The target was a bacterial HigB family toxin, from a type II toxin-antitoxin system.

Target sequence: MRRIITRKRLREYAENHPRAKASLLHWEKTTLAASWRTPADLKQSFNDVDAVEVASGHTIYVFNIERNAHRLIAAIHFNMGMVFVLRILTHREYDQGNWKENL

Its site spanned strands bearing R3, I5, H58, H77, F84 and L86, with the basic K8, R9 and R11 on an adjoining helix and F78 to M80 in another helical turn. The binder was an 83-residue minibinder with three helices.

Starting design: QLNIDLSKKQIKTFLKLLAILVKFLEKIEEGIIPENEETQKKIDNIEDKILDTLVKIMHSYPGEFDNSEGIEKEYKKIKKQLQ

The two are predicted to dock like this:
Amino acid sequence: MRRIITRKRLREYAENHPRAKASLLHWEKTTLAASWRTPADLKQSFNDVDAVEVASGHTIYVFNIERNAHRLIAAIHFNMGMVFVLRILTHREYDQGNWKENL
Amino acid sequence: QLNIDLSKKQIKTFLKLLAILVKFLEKIEEGIIPENEETQKKIDNIEDKILDTLVKIMHSYPGEFDNSEGIEKEYKKIKKQLQ
């Protein structure tokens, strides 16, 4: 992909969650090396990625970080090659569902 | 595909911010702008504004943002005008 917005969120989350750092770096490297054109290409890079439709009607992609301990929530513009990191949450925060209220 | 009214101020603001970011990154890559802590702070600030604006326009344009050819066409037009 052409750009991850924001890489600052990845850096800050890794600082606060050191055990997630290696998995976040792997996610970042794999994403920047990929040329996803469709959601099917996304599954080839991350076979456990989940596509979620939020109340606004947008499709949001949920990635597992450090197995299932954390969730990275992104919007993806395939044509422009842009990945927008909307949230990075613990599995508990994700299961509470509050992140959907603001999307 | 749905036609999106790209005259909406929020979409134009979002696309302008993206174009500014990409041009700034290109200048860093070309060596015109130095890569340092000051330029990283500028990148972080622009990207934070991009995300804030994205959440706002996602509420305005259900389901069309991530694959819209109209969005990409308008982005390319805005980026060209910034040169």
């Amino acid at each position: 992909m052409r750009r991850i917005i924001t890489r600052k969120r990845l850096r800050e989350y890794a600082e606060n969650h050191p055990r997630a750092k290696a998995s976040l770096l792997h996610w970042e490297k794999t994403t920047l090396a990929a040329s996803w054109r469709t959601p099917a290409d996304l599954k080839q890079s991350f076979n456990d990625v989940d596509a979620v439709e939020v109340a606004s009607g947008h499709t949001i992609y949920v990635f597992n970080i450090e197995r299932n301990a954390h969730r990275l929530i992104a919007a993806i513009h395939f044509n422009m090659g842009m990945v927008f990191v909307l949230r990075i949450l613990t599995h508990r925060e994700y299961d509470q569902g509050n992140w959907k209220e603001n999307l | 595909q749905l036609n999106i009214d790209l005259s909406k101020k929020q979409i134009k603001t979002f696309l302008k911010l993206l174009a500014i970011l990409v041009k700034f990154l290109e200048k860093i890559e070309e060596g015109i702008i130095p890569e340092n802590e000051e330029t990283q702070k500028k990148i972080d600030n622009i990207e934070d504004k991009i995300l804030d604006t994205l959440v706002k326009i996602m509420h305005s344009y259900p389901g069309e943002f991530d694959n819209s050819e109209g969005i990409e066409k308008e982005y390319k037009k805005i980026k060209k005008q910034l040169q």

All structures and outcomes here were computed, and none was checked by experiment. Each trial made several swaps in the best binder so far, the working design, and was compared with it.

Trial 1 combined L18K, E26F and G63M. Binder L18 had rested on target F84, G63 had grazed target S56 and H58, and E26 had no steady partner. The variant was predicted to bind far worse. The lysine moved toward target M80 and M82, and binder I50 and F65 also lost F84. Putting a charge beside this hydrophobic patch may have loosened it, despite a new backbone hydrogen bond from M63 to target H58.

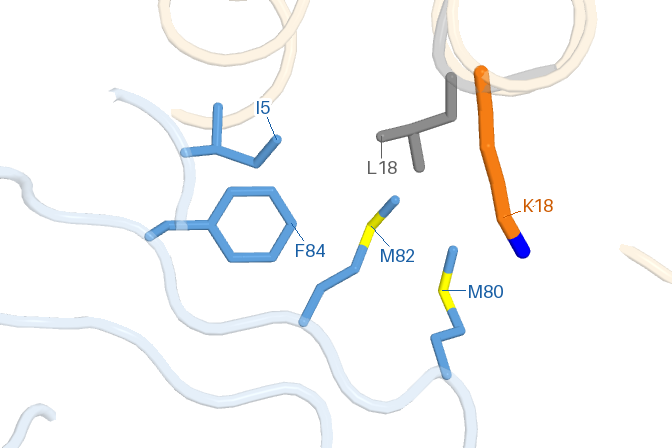
L18K near target M80, M82 and F84, with the old side chain gray, the new one orange and target residues blue. Throughout, dashed lines are the polar contacts of just the one model drawn; the text goes by what most predictions agree on, which may be fewer bonds.

Trial 2 made L18M, E47Y, F65L and N67Q. In the binder, L18 and F65 had shared target F84, with F65 also on H77; E47 had paired with target R3 and lain against I5 and T6; and N67 had brushed target H77 to N79. The set was predicted to be very harmful. No reliable binding arrangement emerged, leaving no contacts to explain why.

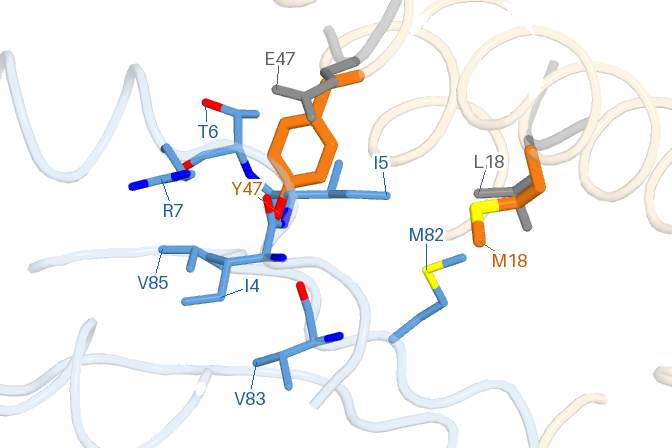
E47Y and L18M overlaid on the earlier pose, near target I5, T6 and M82.

In trial 3 came E47I, M58T and E69N. Besides E47's salt bridge, these involved binder M58, which had packed against target H58 and hydrogen-bonded to it through the backbone, and E69, which had barely reached target N79. Predicted binding was much worse. The model could not place the binder with confidence, so the cause stayed open.

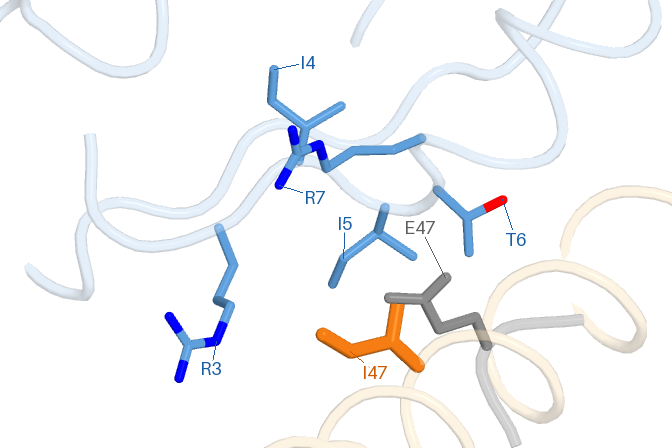
E47I beside target R3, I5 and T6.

Trial 4 introduced E26L, Y75N and K79R. Of these binder residues, only Y75 had a steady partner, target M80. The swaps were predicted to be harmful. The asparagine lost M80, and binder L18 and F65 slipped off target F84. The tyrosine ring may have helped seat the binder.

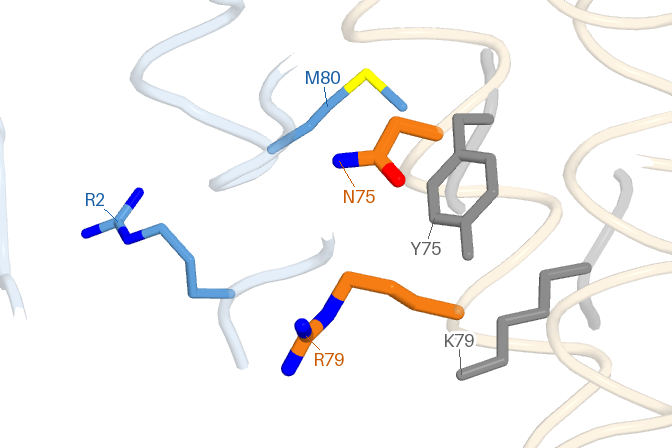
Y75N and K79R, with target R2 and M80.

Trial 5 paired L54A with H59Q, where the binder had touched target F84 and L103, respectively. This was predicted to be harmless, with no clear gain. The alanine still met F84, and the glutamine hydrogen-bonded to the backbone of target N102, perhaps offsetting packing lost elsewhere on F84. The starting sequence remained the working design.

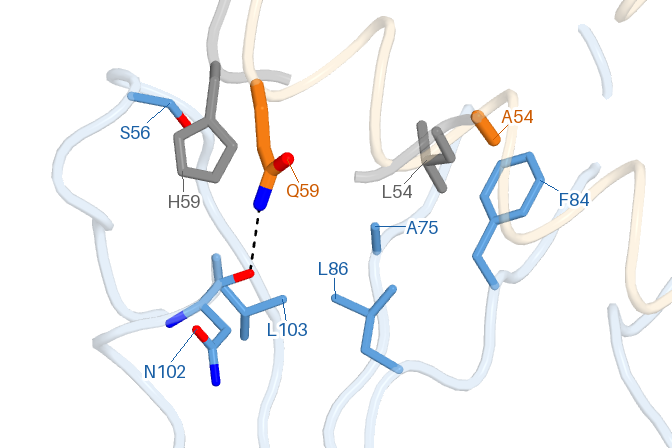
L54A and H59Q near target F84, N102 and L103.

Trial 6 tried E47I with M58E, again replacing the binder's partners for target R3 and H58. The pair was predicted to bind far worse, and no dependable pose was found. Since trial 3 had altered the same two positions, neither could be blamed alone.

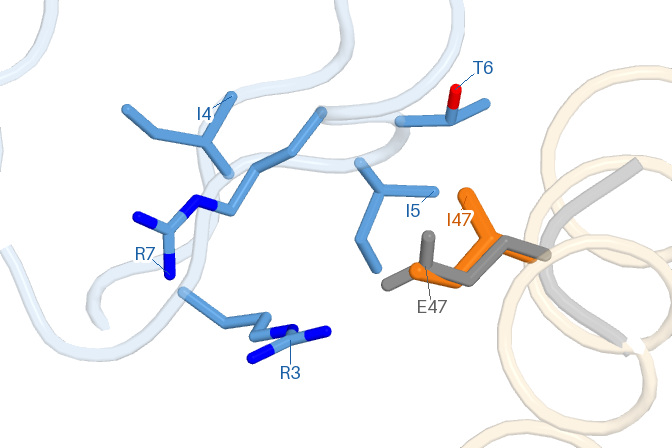
E47I overlaid on the earlier pose, beside target R3, I5 and T6.

Trial 7 made L25Q and L51M. Binder L25 had leaned on target R3, and L51 on target I5, T6, R9 and F84. The variant was predicted to bind better and became the working design. The methionine kept those partners and reached target L86, while Q25 hydrogen-bonded to R3 and binder E29 formed a salt bridge with it. Fuller hydrophobic coverage and polar partners for the arginine were both plausible reasons.

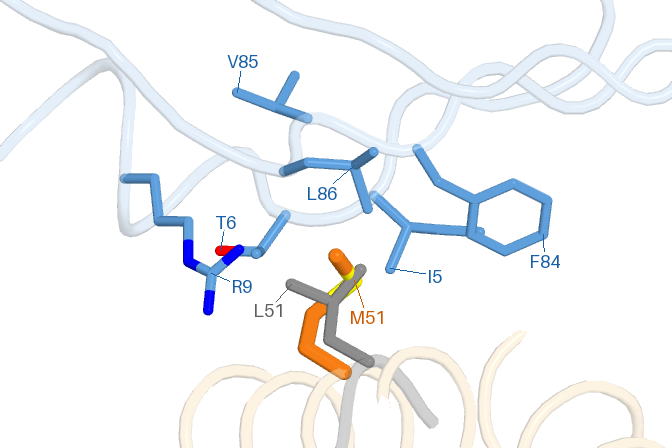
L51M among target I5, T6, R9, F84 and L86.

Trial 8 combined F14W, L21S and D48E, at binder positions that had contacted target F84, I5 and K8, respectively. Together they were predicted to be helpful, and all were carried forward. The tryptophan stayed on F84, the serine gave up I5, and the glutamate traded K8 for a salt bridge to target R9 and a hydrogen bond to T6. The larger ring or the new charge pair may have outweighed the lost packing.

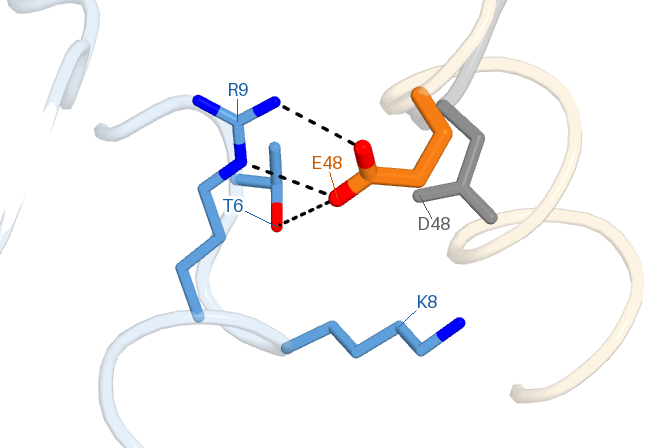
D48E with target T6, K8 and R9.

Trial 9 brought E48D, M51V, D66S and N67Y. Binder E48 had engaged target T6 and R9, and M51 the patch around target I5 and L86. In the loop, D66 had a backbone hydrogen bond with target F78, which N67 only skimmed. Predicted binding was better, making this the working design. The restored aspartate bridged target K8 and R9, binder D52 also paired with R9, and the valine retained I5 and L86. S66 added a hydrogen bond to the backbone of target I76 and joined Y67 against F78. Better charge pairing and loop packing could both have contributed.

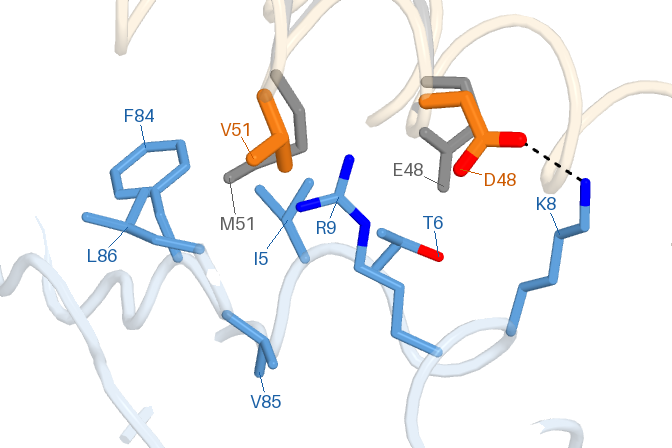
M51V and E48D near target I5, K8, R9 and L86.

In trial 10 the swaps were L18D and G63F. Binder L18 now lay on target M82 and F84, and G63 made backbone hydrogen bonds with target S56 and H58. The prediction was for much worse binding. The aspartate left the hydrophobic patch for target R3, and the phenylalanine lost the glycine's bonds. As in trial 1, a charge at 18 or bulk at 63 could have been responsible.

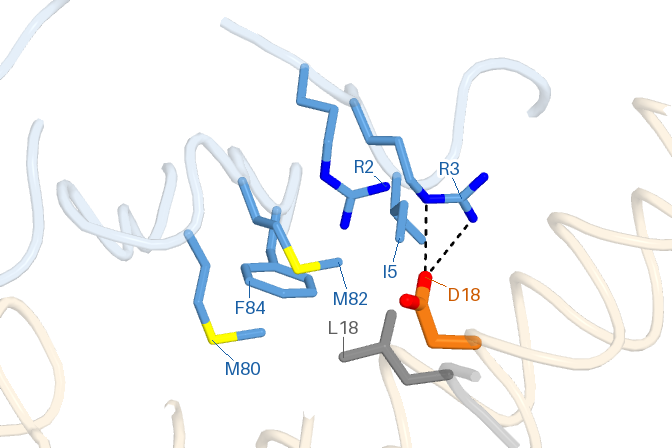
L18D near target R3, M82 and F84.

Trial 11 tested Q25W and E47A. Binder Q25 by then hardly met target R3, while E47 lay against target I5 and T6. The pair was predicted to be harmful. The tryptophan packed on R3, but the alanine kept only T6, suggesting it was too short to cover I5.

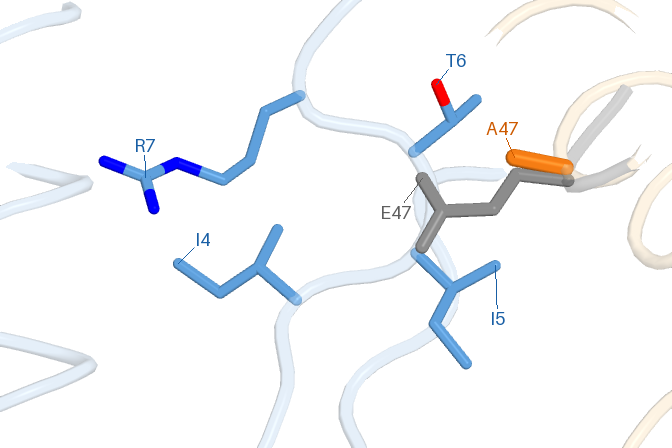
E47A beside target I5 and T6.

Trial 12 made Q40F, E47W, L54W and E72I. On the target, binder Q40 had grazed R11, E47 had covered I5 and T6, L54 had touched F84, and E72 had met N79 and M80. These were predicted to be very harmful. W54 spread across target A75, H77, F84 and L86, but I72 lost M80, and binder M58 and G63 lost backbone hydrogen bonds. The extra bulk may have pushed the loop out of position.

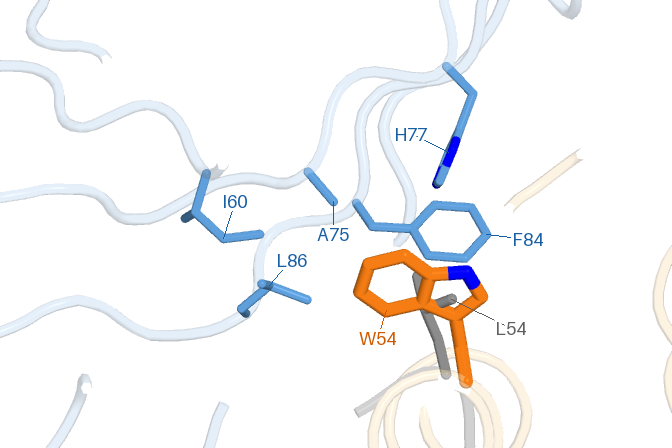
L54W among target A75, H77, F84 and L86.

Trial 13 involved E64V, I71P and E72Q. Binder E64 had hydrogen-bonded to target T59, I71 had brushed target H77 and M80, and E72 had packed on target N79 and M80. The variant was predicted to bind worse. Although Q72 gained hydrogen bonds to N79, the valine lost T59, and the binder's backbone bonds to target S56 disappeared. Proline may also have strained the third helix.

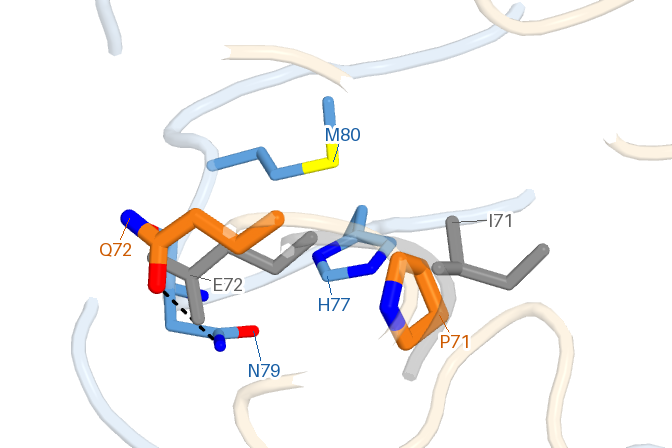
E72Q and I71P near target H77, N79 and M80.

Trial 14 combined D44S, E47D and G63N. Binder D44 had paired with target R11 and touched K8, E47 had rested on target I5 and T6, and G63 had bonded to target S56 and H58. The set was predicted to be strongly harmful. D47 kept its packing, but the serine lost the salt bridge and the asparagine the backbone bonds. Glycine may have allowed a loop shape that other residues adopt poorly.

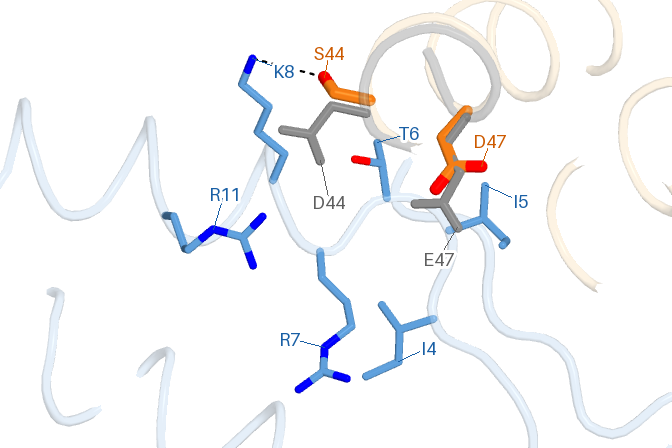
E47D and D44S with target I5, T6, K8 and R11.

Trial 15 introduced I50F, V51L, P62Y and E64P. Binder I50 had packed on target I5 and F84, and V51 on target I5, R9 and L86; P62 had skimmed target S56 and H58, and E64 had bonded to target T59. Predicted binding was far worse. F50 lost I5, L51 lost L86, and neither new loop residue found a steady partner. Moving the proline probably reshaped the loop, since binder G63 also lost backbone bonds.

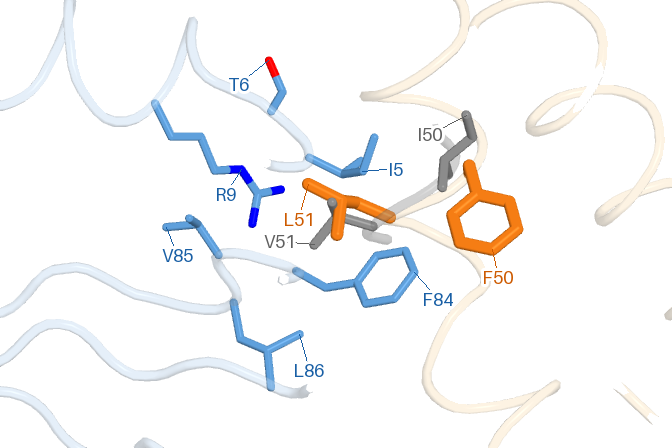
V51L and I50F near target I5, F84 and L86.

Trial 16 made Q40Y, D48R and M58K. Binder Q40 had barely met target R11, D48 had bridged target K8 and R9, and M58 had packed on target H58 and A75. The swaps were predicted to be harmful. The arginine paired with target E12 but sat close to R9, which likely repelled it. The lysine lost A75, and the neighboring loop shed hydrogen bonds.

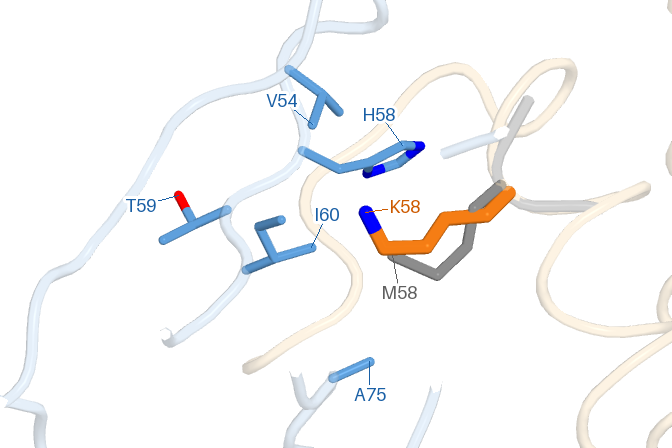
M58K near target H58, I60 and A75.

The best design overall came from trial 9. It carried F14W, L21S, L25Q, L51V, D66S and N67Y, had a confidently modelled interface, and was predicted to bind far better than the start.

Final design: QLNIDLSKKQIKTWLKLLAISVKFQEKIEEGIIPENEETQKKIDNIEDKIVDTLVKIMHSYPGEFSYSEGIEKEYKKIKKQLQ

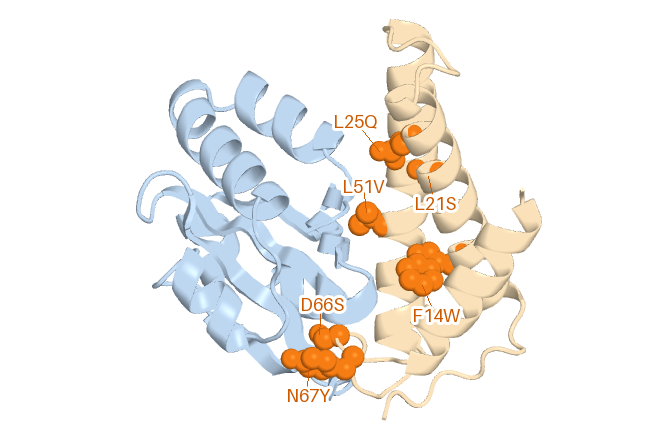
The final complex, with the target pale blue, the binder pale orange and side chains changed from the start as orange spheres.

Although no swap was tested alone, the predictions favored three features in a binder for this target. The first was hydrophobic cover for target I5, M82, F84 and L86, supplied by binder W14, L18, I50, V51, L54 and F65, with Y75 on target M80. The second was acidic side chains facing the target's basic residues: binder E29 for R3, D44 for R11, D48 for K8 and R9, and D52 for R9. The third was a closely fitted loop, with binder M58, G63 and E64 hydrogen-bonding along target S56 to T59, and S66 and Y67 against target F78.

The predictions disfavored variants with a charge at binder position 18, a positive residue at 48, tryptophan at 54, or any tested replacement of E47, M58, G63 or E64. New contacts generally did not compensate when the loop lost its hydrogen bonds.